Designing a nanobody against protein dpnD

A phenylalanine in a loop near the end of the chain is the most distinctive residue of this site on protein dpnD, from Arcobacteraceae. The rest of the site mixes acidic and nonpolar side chains on helices and loops. All structures and outcomes here come from computational prediction of the interface, and none is measured.

Target: MYNQAELSILYELQEVNVKEADIEYILNRVKNRLSEKNVDIELEKIGYPKIFTSDYESQEEYDSLDFE

Starting nanobody: QVQLQESGGGTVQPGGSLKLSCSAAPEPRVFVTRMGWFRQAPGQEREFVAGINIISGSTYYADSVKGRFTISRDNAMNAVYLQMNSVKAEDTAVYYCAAIVRYREDGVRVKSAYWGQGTQVTVSS

Backbone model:
């Protein structure tokens, strides 16, 4: 059973048509170190493009968090 | 769309402690990716207090609260908490829970911010 953070990642991987076996592989690889950046690193290793690069910048600089 | 519900506000003496809670109820296929707390005192702009990345668990704090406040999450309860310790008079404000959600609209990834209704914290001797 996936928690909310994992479901968020799973949904995006499915929407860009990552193969189900590859999704399972990636989520196992990032177990205990889940982040958009780590998922993108694992995606690239197996031949997929990065899909979360716009989310990195909001993680790295909290004074630019757009909570308005 | 997401609904946010804050609780835990009240009156506390200087040097005391208080814990705020915020629960999120997102609609299907709407995912909360960031949550945080802002506060607003009368006559002032809303200011950032603390934030948490729901995906990674990374936390962020305004300088004015570092070492005194702690943000945490419970992804099973879909909730975040703000533990306020060593409170000061300048912490008196309405505290707002905020969330950034991610979803898709017509195949396009969208990010939007949502706010709770606020909970009053009053530090008074």
């Amino acid at each position: 059973m996936y928690n909310q953070a994992e479901l968020s990642i799973l949904y995006e991987l499915q929407e860009v048509n990552v193969k189900e076996a590859d999704i399972e592989y990636i989520l196992n690889r990032v177990k205990n170190r889940l982040s958009e950046k780590n998922v993108d690193i694992e995606l690239e290793k197996i031949g997929y493009p990065k899909i979360f690069t716009s989310d990195y910048e909001s993680q790295e600089e909290y004074d630019s968090l757009d909570f308005e | 769309q997401v609904q946010l519900q804050e609780s835990g506000g009240g009156t506390v003496q200087p040097g005391g402690s208080l814990k705020l809670s915020c629960s999120a109820a997102p609609e299907p296929r709407v995912f909360v990716t960031r949550m945080g707390w802002f506060r607003q005192a009368p006559g002032q702009e809303r200011e950032f207090v603390a934030g948490i990345n729901i995906i990674s668990g990374s936390t962020y704090y305004a300088d004015s609260v570092k070492g005194r406040f702690t943000i945490s999450r419970d992804n099973a309860m879909n909730a975040v908490y703000l533990q306020m310790n060593s409170v000061k008079a300048e912490d008196t404000a309405v505290y707002y829970c905020a969330a950034i959600v991610r979803y898709r609209e017509d195949g396009v990834r969208v990010k939007s911010a949502y706010w709770g209704q606020g909970t009053q914290v009053t530090v008074s001797s």

Numbering is sequential along each chain, with no antibody scheme. Residues belong to the binder unless marked as the target's. Each candidate is made from, and compared with, the best design so far, called the reference.

Candidate 1 is Y60K/I100D/R104Y. Y60 in CDR2 lies against target Q59 and Y62. In CDR3, I100 has no steady contact, while R104 touches target Y11 and E15 and pairs with target E12. This variant is predicted to bind more strongly, and it becomes the reference. The pose shifts: Y104 hydrogen-bonds to target E12 and rests on target E12, E15 and V16, K60 meets target F67, and D100 meets target L65. R29 gains a salt bridge to target E15. Tyrosine plausibly suits a helix face that is both acidic and nonpolar, though no substitution is tested alone.

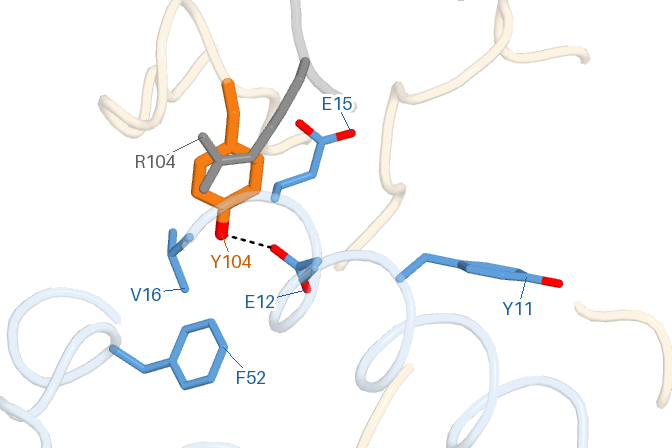
R104Y beside target Y11, E12, E15 and V16, with the old side chain gray, the new one orange and target residues blue. Throughout, dashed lines are the polar contacts of just the one model drawn; the text goes by what most predictions agree on, which may be fewer bonds.

Candidate 2 is N53Y/I54Q/A98R. N53 in CDR2 hydrogen-bonds to target E36 and the backbone of target F67, while neighboring I54 grazes target A5 and A98 in CDR3 grazes target L65. Predicted affinity stays about the same, so the reference stands. In a shifted pose, Y53 lies on target E57 and Y62, R98 reaches target F67, and Q54 remains marginal. R34 loses its bonds to target E36 and D55, so gains and losses may cancel.

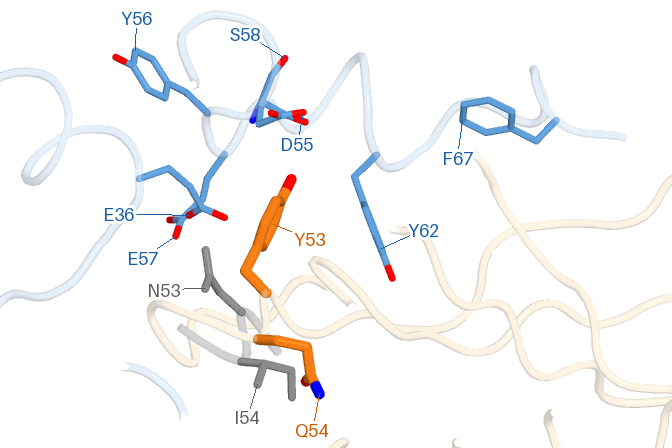
N53Y/I54Q near target E36, E57, Y62 and F67.

Candidate 3 is F31T/G36L/S56E. F31 in CDR1 covers target Y11, E12 and E15, G36 hardly reaches target L65, and S56 in CDR2 sits against target S35. Carrying these substitutions, the binder is expected to attach far less firmly. T31 hydrogen-bonds to target E12 but leaves target Y11 and E15, L36 touches target Y62 and L65, and E56 stays on target S35. The pose moves, and R34 and N53 both release target E36. Losing these bonds and the aromatic cover may explain the drop.

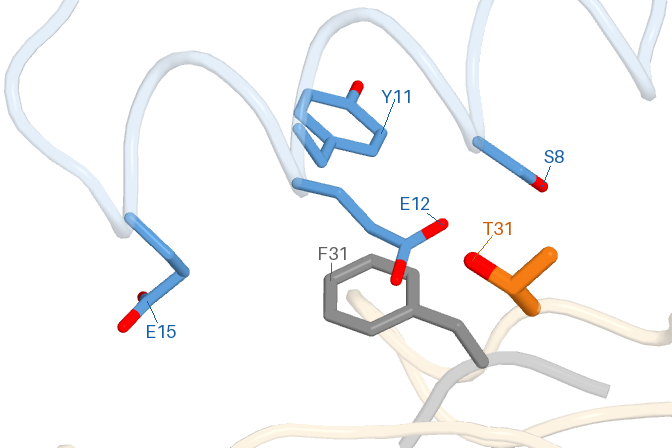
F31T near target S8, Y11, E12 and E15.

Candidate 4 is I52F/S56L/G107K. In CDR2, I52 skims target F67 and S56 touches target S35, while G107 in CDR3 lies just within reach of target E15 and V16. Once these are introduced, the design becomes a much weaker binder in the prediction. No reliable placement emerges, so there are no new contacts to interpret. All three side chains grow, which makes crowding a possible cause.

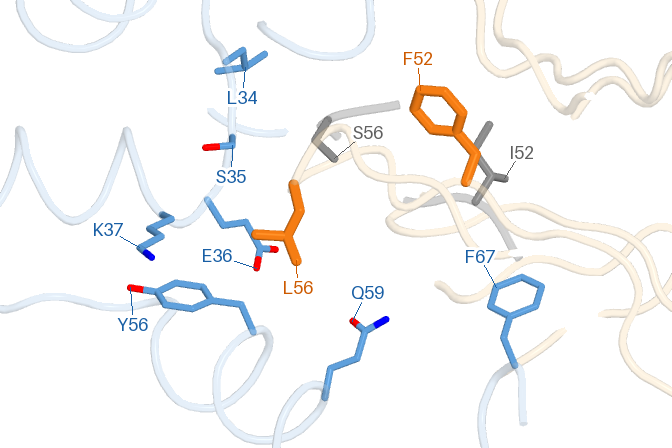
S56L/I52F near target L34, S35, E36 and F67.

Candidate 5 is K60F/Y104F. K60 rests on target F67, and Y104 combines packing along the target helix with a hydrogen bond to target E12. This variant is predicted to bind less strongly. F104 keeps the packing but lacks the hydroxyl needed for that bond. F60 turns to target Y62, and framework F38 leaves target L65. The missing hydrogen bond is a reasonable suspect, although position 60 may contribute.

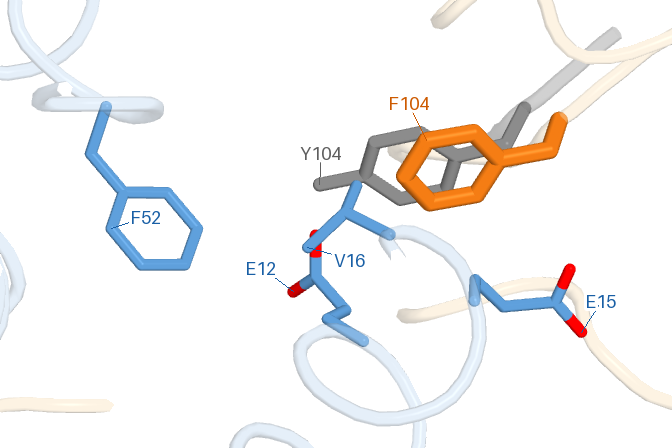
Y104F beside target E12, E15 and V16.

Candidate 6 is N53L/Y104D/G107W. N53 bonds to target E36 and the target's tail, Y104 lies over target E12, E15 and V16, and G107 sits at the edge of that patch. Predicted affinity goes down sharply, and the binding geometry is too uncertain to read. Chemistry suggests several causes: leucine cannot make the side-chain bonds of asparagine, aspartate would face two target glutamates, and tryptophan needs far more room than glycine.

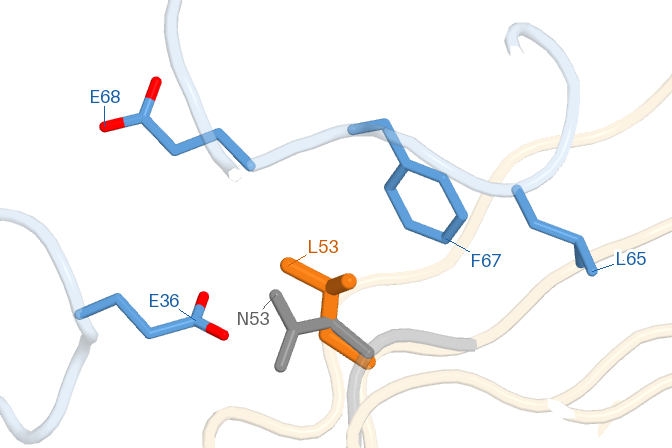
N53L, laid onto the reference pose, near target E36, L65, F67 and E68.

Candidate 7 is R29F/F31W/Y104F. In CDR1, R29 forms a salt bridge with target E15 and F31 covers target Y11, E12 and E15, while Y104 hydrogen-bonds to target E12. With these substitutions, the modelled binder attaches less firmly. F29 moves onto target Y11, W31 lies on target L7, S8 and Y11, and F104 retains only the packing. R109 gains a salt bridge to target E12, but the rings apparently fail to make up for the lost polar bonds.

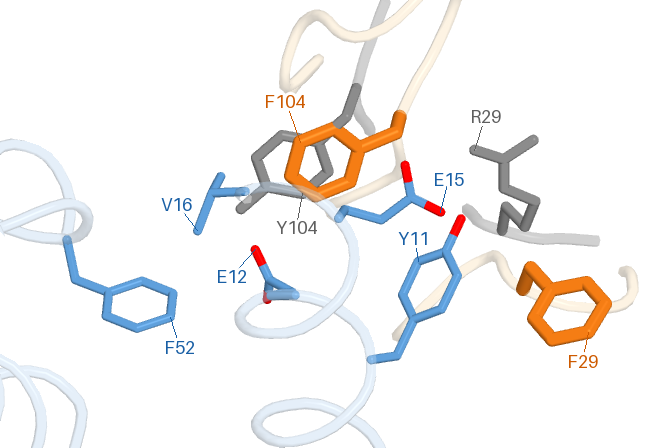
Y104F/R29F near target Y11, E12, E15 and V16.

Candidate 8 is R34K/S56D. R34 in CDR1 pairs with target E36 and hydrogen-bonds to the backbone of target D55, L65 and F67, while S56 touches target S35. Once the pair is introduced, the design is predicted to be a weaker binder. K34 only leans on target Y62, and D56 stays against target S35. Lysine keeps the charge but lacks arginine's broad hydrogen-bonding group, which seems to matter in this pose.

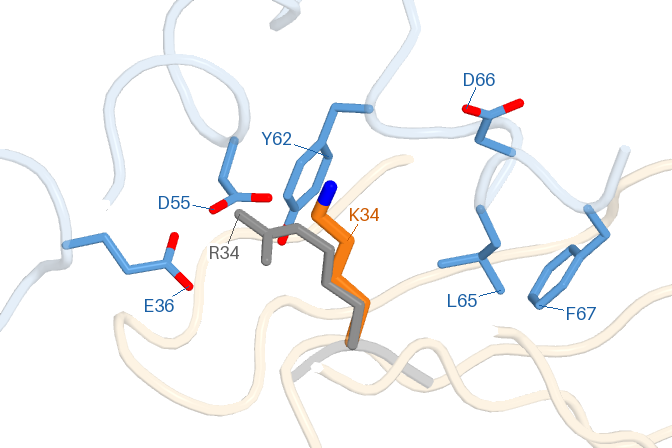
R34K among target E36, D55, Y62, L65 and F67.

Candidate 9 is I52L/S58K/Y104H. I52 grazes target F67, S58 in CDR2 bonds to the backbone of target E68, and Y104 bonds to target E12. This variant is expected to bind about as strongly as the reference and is not carried forward. L52 and K58 only brush the target's tail, and R29 loses its salt bridge. H104 keeps the hydrogen bond to target E12 while lying on target Y11, E12 and E15, which suggests that a ring able to donate a hydrogen bond suits this position.

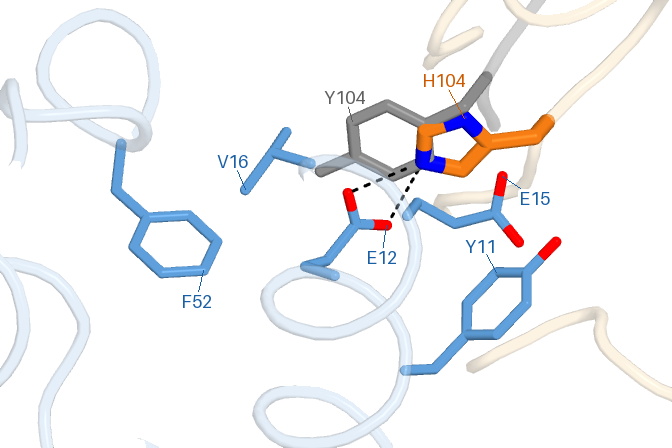
Y104H beside target Y11, E12, E15 and V16.

Candidate 10 is R29Y/R34K/S56G. R29 pairs with target E15, R34 links target E36 to the backbone of the target's tail, and S56 touches target S35. Predicted affinity goes down steeply. Y29 only rests on target E15, and G56 leaves target S35 and scarcely reaches target L34. K34 touches target L65 and F67 and keeps a bond to the latter's backbone, but no longer pairs with target E36. Losing salt bridges at both arginine positions probably contributes.

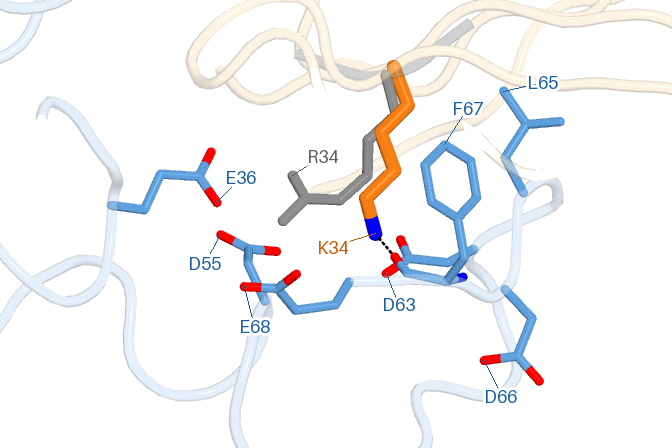
R34K near target E36, D55, L65 and F67.

Candidate 11 is R29W/I55K/Y104Q. R29 pairs with target E15, I55 in CDR2 nestles against target I9, L34 and S35, and Y104 covers target E12, E15 and V16. Carrying these substitutions, the binder is expected to attach much less firmly. The model finds no dependable pose. A charge in the nonpolar seat of I55 could be costly, but a salt bridge and the ring at 104 are removed too.

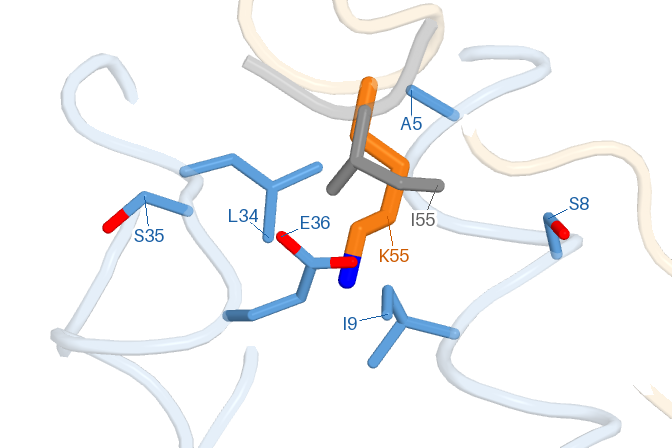
I55K, laid onto the reference pose, near target I9, L34, S35 and E36.

Candidate 12 is T33K/K111T. T33 in CDR1 just reaches target E36, and K111 in CDR3 pairs with target D55. Once both are introduced, the design becomes a tighter binder in the prediction, and it is the new reference. T111 makes no steady contact, but K33 forms salt bridges with target E12 and D55 and lies against target E36. As the pose shifts, R109 gains target E12, and R34 gives up target E36, D55 and L65 for target Y62. The positive charge seems better placed at 33, amid the acidic cluster.

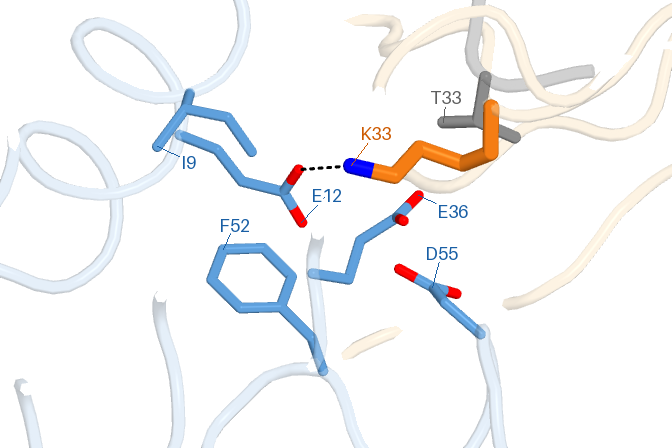
T33K among target E12, E36, F52 and D55.

Candidate 13 is R34K/S56D/D106G. R34 now only rests on target Y62, S56 touches target S35, and D106 in CDR3 has no steady partner. This variant is predicted to bind about as strongly, leaving the reference unchanged. K34 skims target D55 and F67, D56 stays on target S35 close to the like charge of target E36, and G106 has no steady contact. R34K/S56D appears less costly than in candidate 8, perhaps because R34 has already lost its polar network.

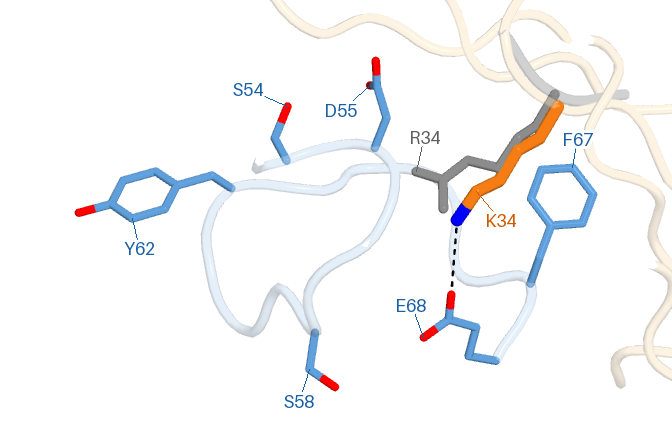
R34K near target D55, Y62 and F67.

Candidate 14 is K60Y/D100K. In the current reference, K60 has no steady contact and D100 lies against target F67. Predicted affinity goes down. Y60 returns to target Q59 and Y62, and K100 keeps target F67 while pairing with target E57, as R34 also does. Meanwhile, K33 loses its packing on target E36 and D55, and R109 releases target E12. The new contacts may come at the expense of the acidic cluster.

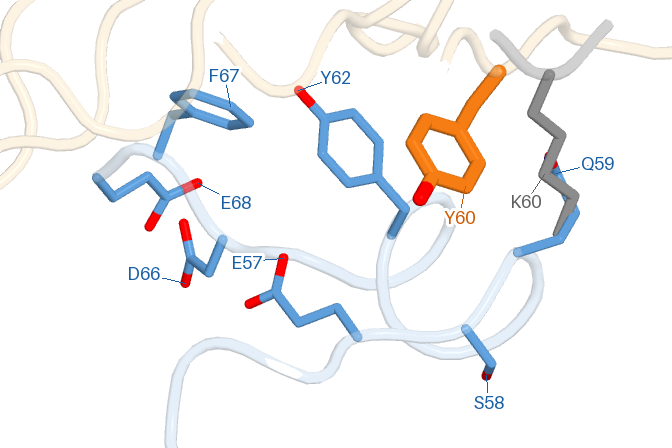
K60Y near target E57, Q59, Y62 and F67.

Candidate 15 is R34K/I54L/S56D. R34 rests on target Y62, I54 grazes target A5, and S56 touches target S35. Carrying these substitutions, the binder is predicted to attach more firmly, and it becomes the reference. K34 settles on target F67, while L54 and D56 keep their predecessors' contacts. R109 gains a salt bridge to target E36, although K33 loses target D55 and N53 loses target E36. Compared with candidate 13, this one has L54 and retains D106, and the contacts at those positions do not explain the difference.

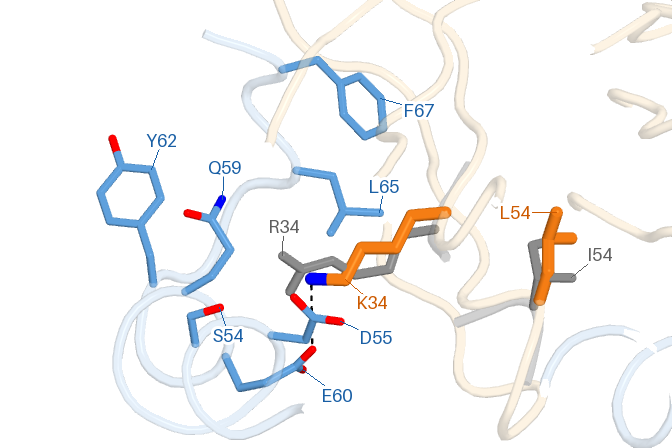
R34K/I54L, with target D55, Y62, L65 and F67 drawn.

Candidate 16 is G51E/I52Q/A99I. G51 and I52 in CDR2 have no steady contacts, and A99 in CDR3 brushes target F67. Once these are introduced, the design is expected to be a far weaker binder. E51 touches target S64, while Q52 and I99 find no lasting partner. K34 leaves target F67, and R102 takes over the salt bridges from R109 to target E12 and E36. The contacts hardly explain so large a drop, though larger side chains at 51 and 99 may disturb the loop bases.

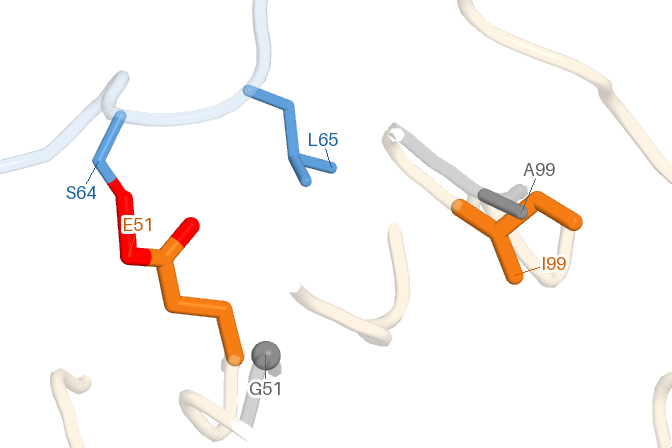
G51E/A99I near target S64 and L65.

Candidate 17 is I55L/R102K. I55 fits against target I9, L34, S35 and E36, and R102 in CDR3 pairs with target D55. This variant is predicted to bind less strongly. L55 keeps those contacts and adds target A5, whereas K102 trades the salt bridge for a hydrogen bond to target S54. R109 also loses target E36. Weaker charge pairing is the likelier explanation, but neither substitution is tested separately.

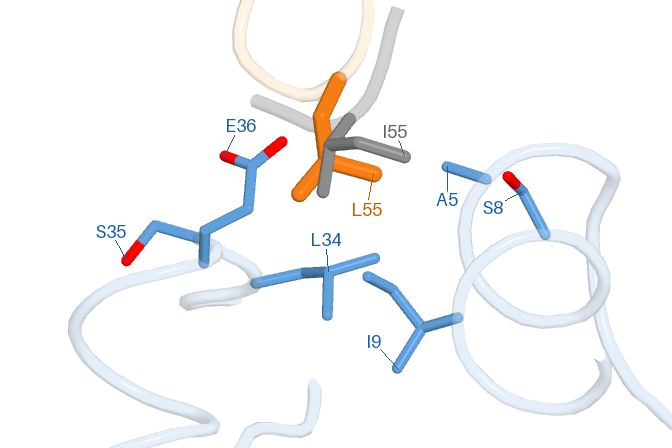
I55L beside target A5, I9, L34, S35 and E36.

The best design overall is candidate 15, which carries T33K/R34K/I54L/S56D/Y60K/I100D/R104Y/K111T. It is predicted to bind far more strongly than the starting nanobody, with a confidently modelled interface.

Final nanobody: QVQLQESGGGTVQPGGSLKLSCSAAPEPRVFVKKMGWFRQAPGQEREFVAGINLIDGSTKYADSVKGRFTISRDNAMNAVYLQMNSVKAEDTAVYYCAADVRYYEDGVRVTSAYWGQGTQVTVSS

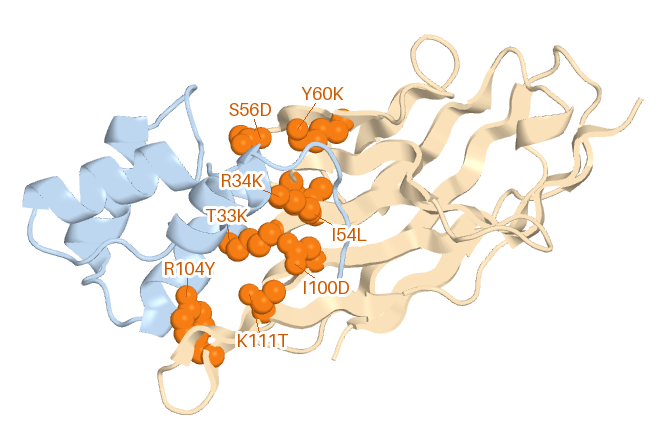
The final complex, with the target pale blue, the binder pale orange and side chains that differ from the start as orange spheres.

The predictions favor positive side chains aimed at target E12, E36 and D55, supplied by K33, R102 and R109, with R29 pairing with target E15. Along the target helix from Y11 to V16, they favor phenylalanine at 31 and, at 104, a ring that can hydrogen-bond to target E12. A nonpolar side chain at 55 suits target I9 and L34. Target F67 is gathered in by K34, F38, A98, D100, A113 and W115. Position 34 depends on context, with arginine preferred while it holds a polar network and lysine acceptable afterward.

The predictions disfavor combinations that remove the charge at 29, the ring at 31 or the hydrogen-bonding ring at 104, put a charge at 55, or enlarge the glycines at 36, 51 and 107. Since every candidate changes several residues, these preferences remain inferences.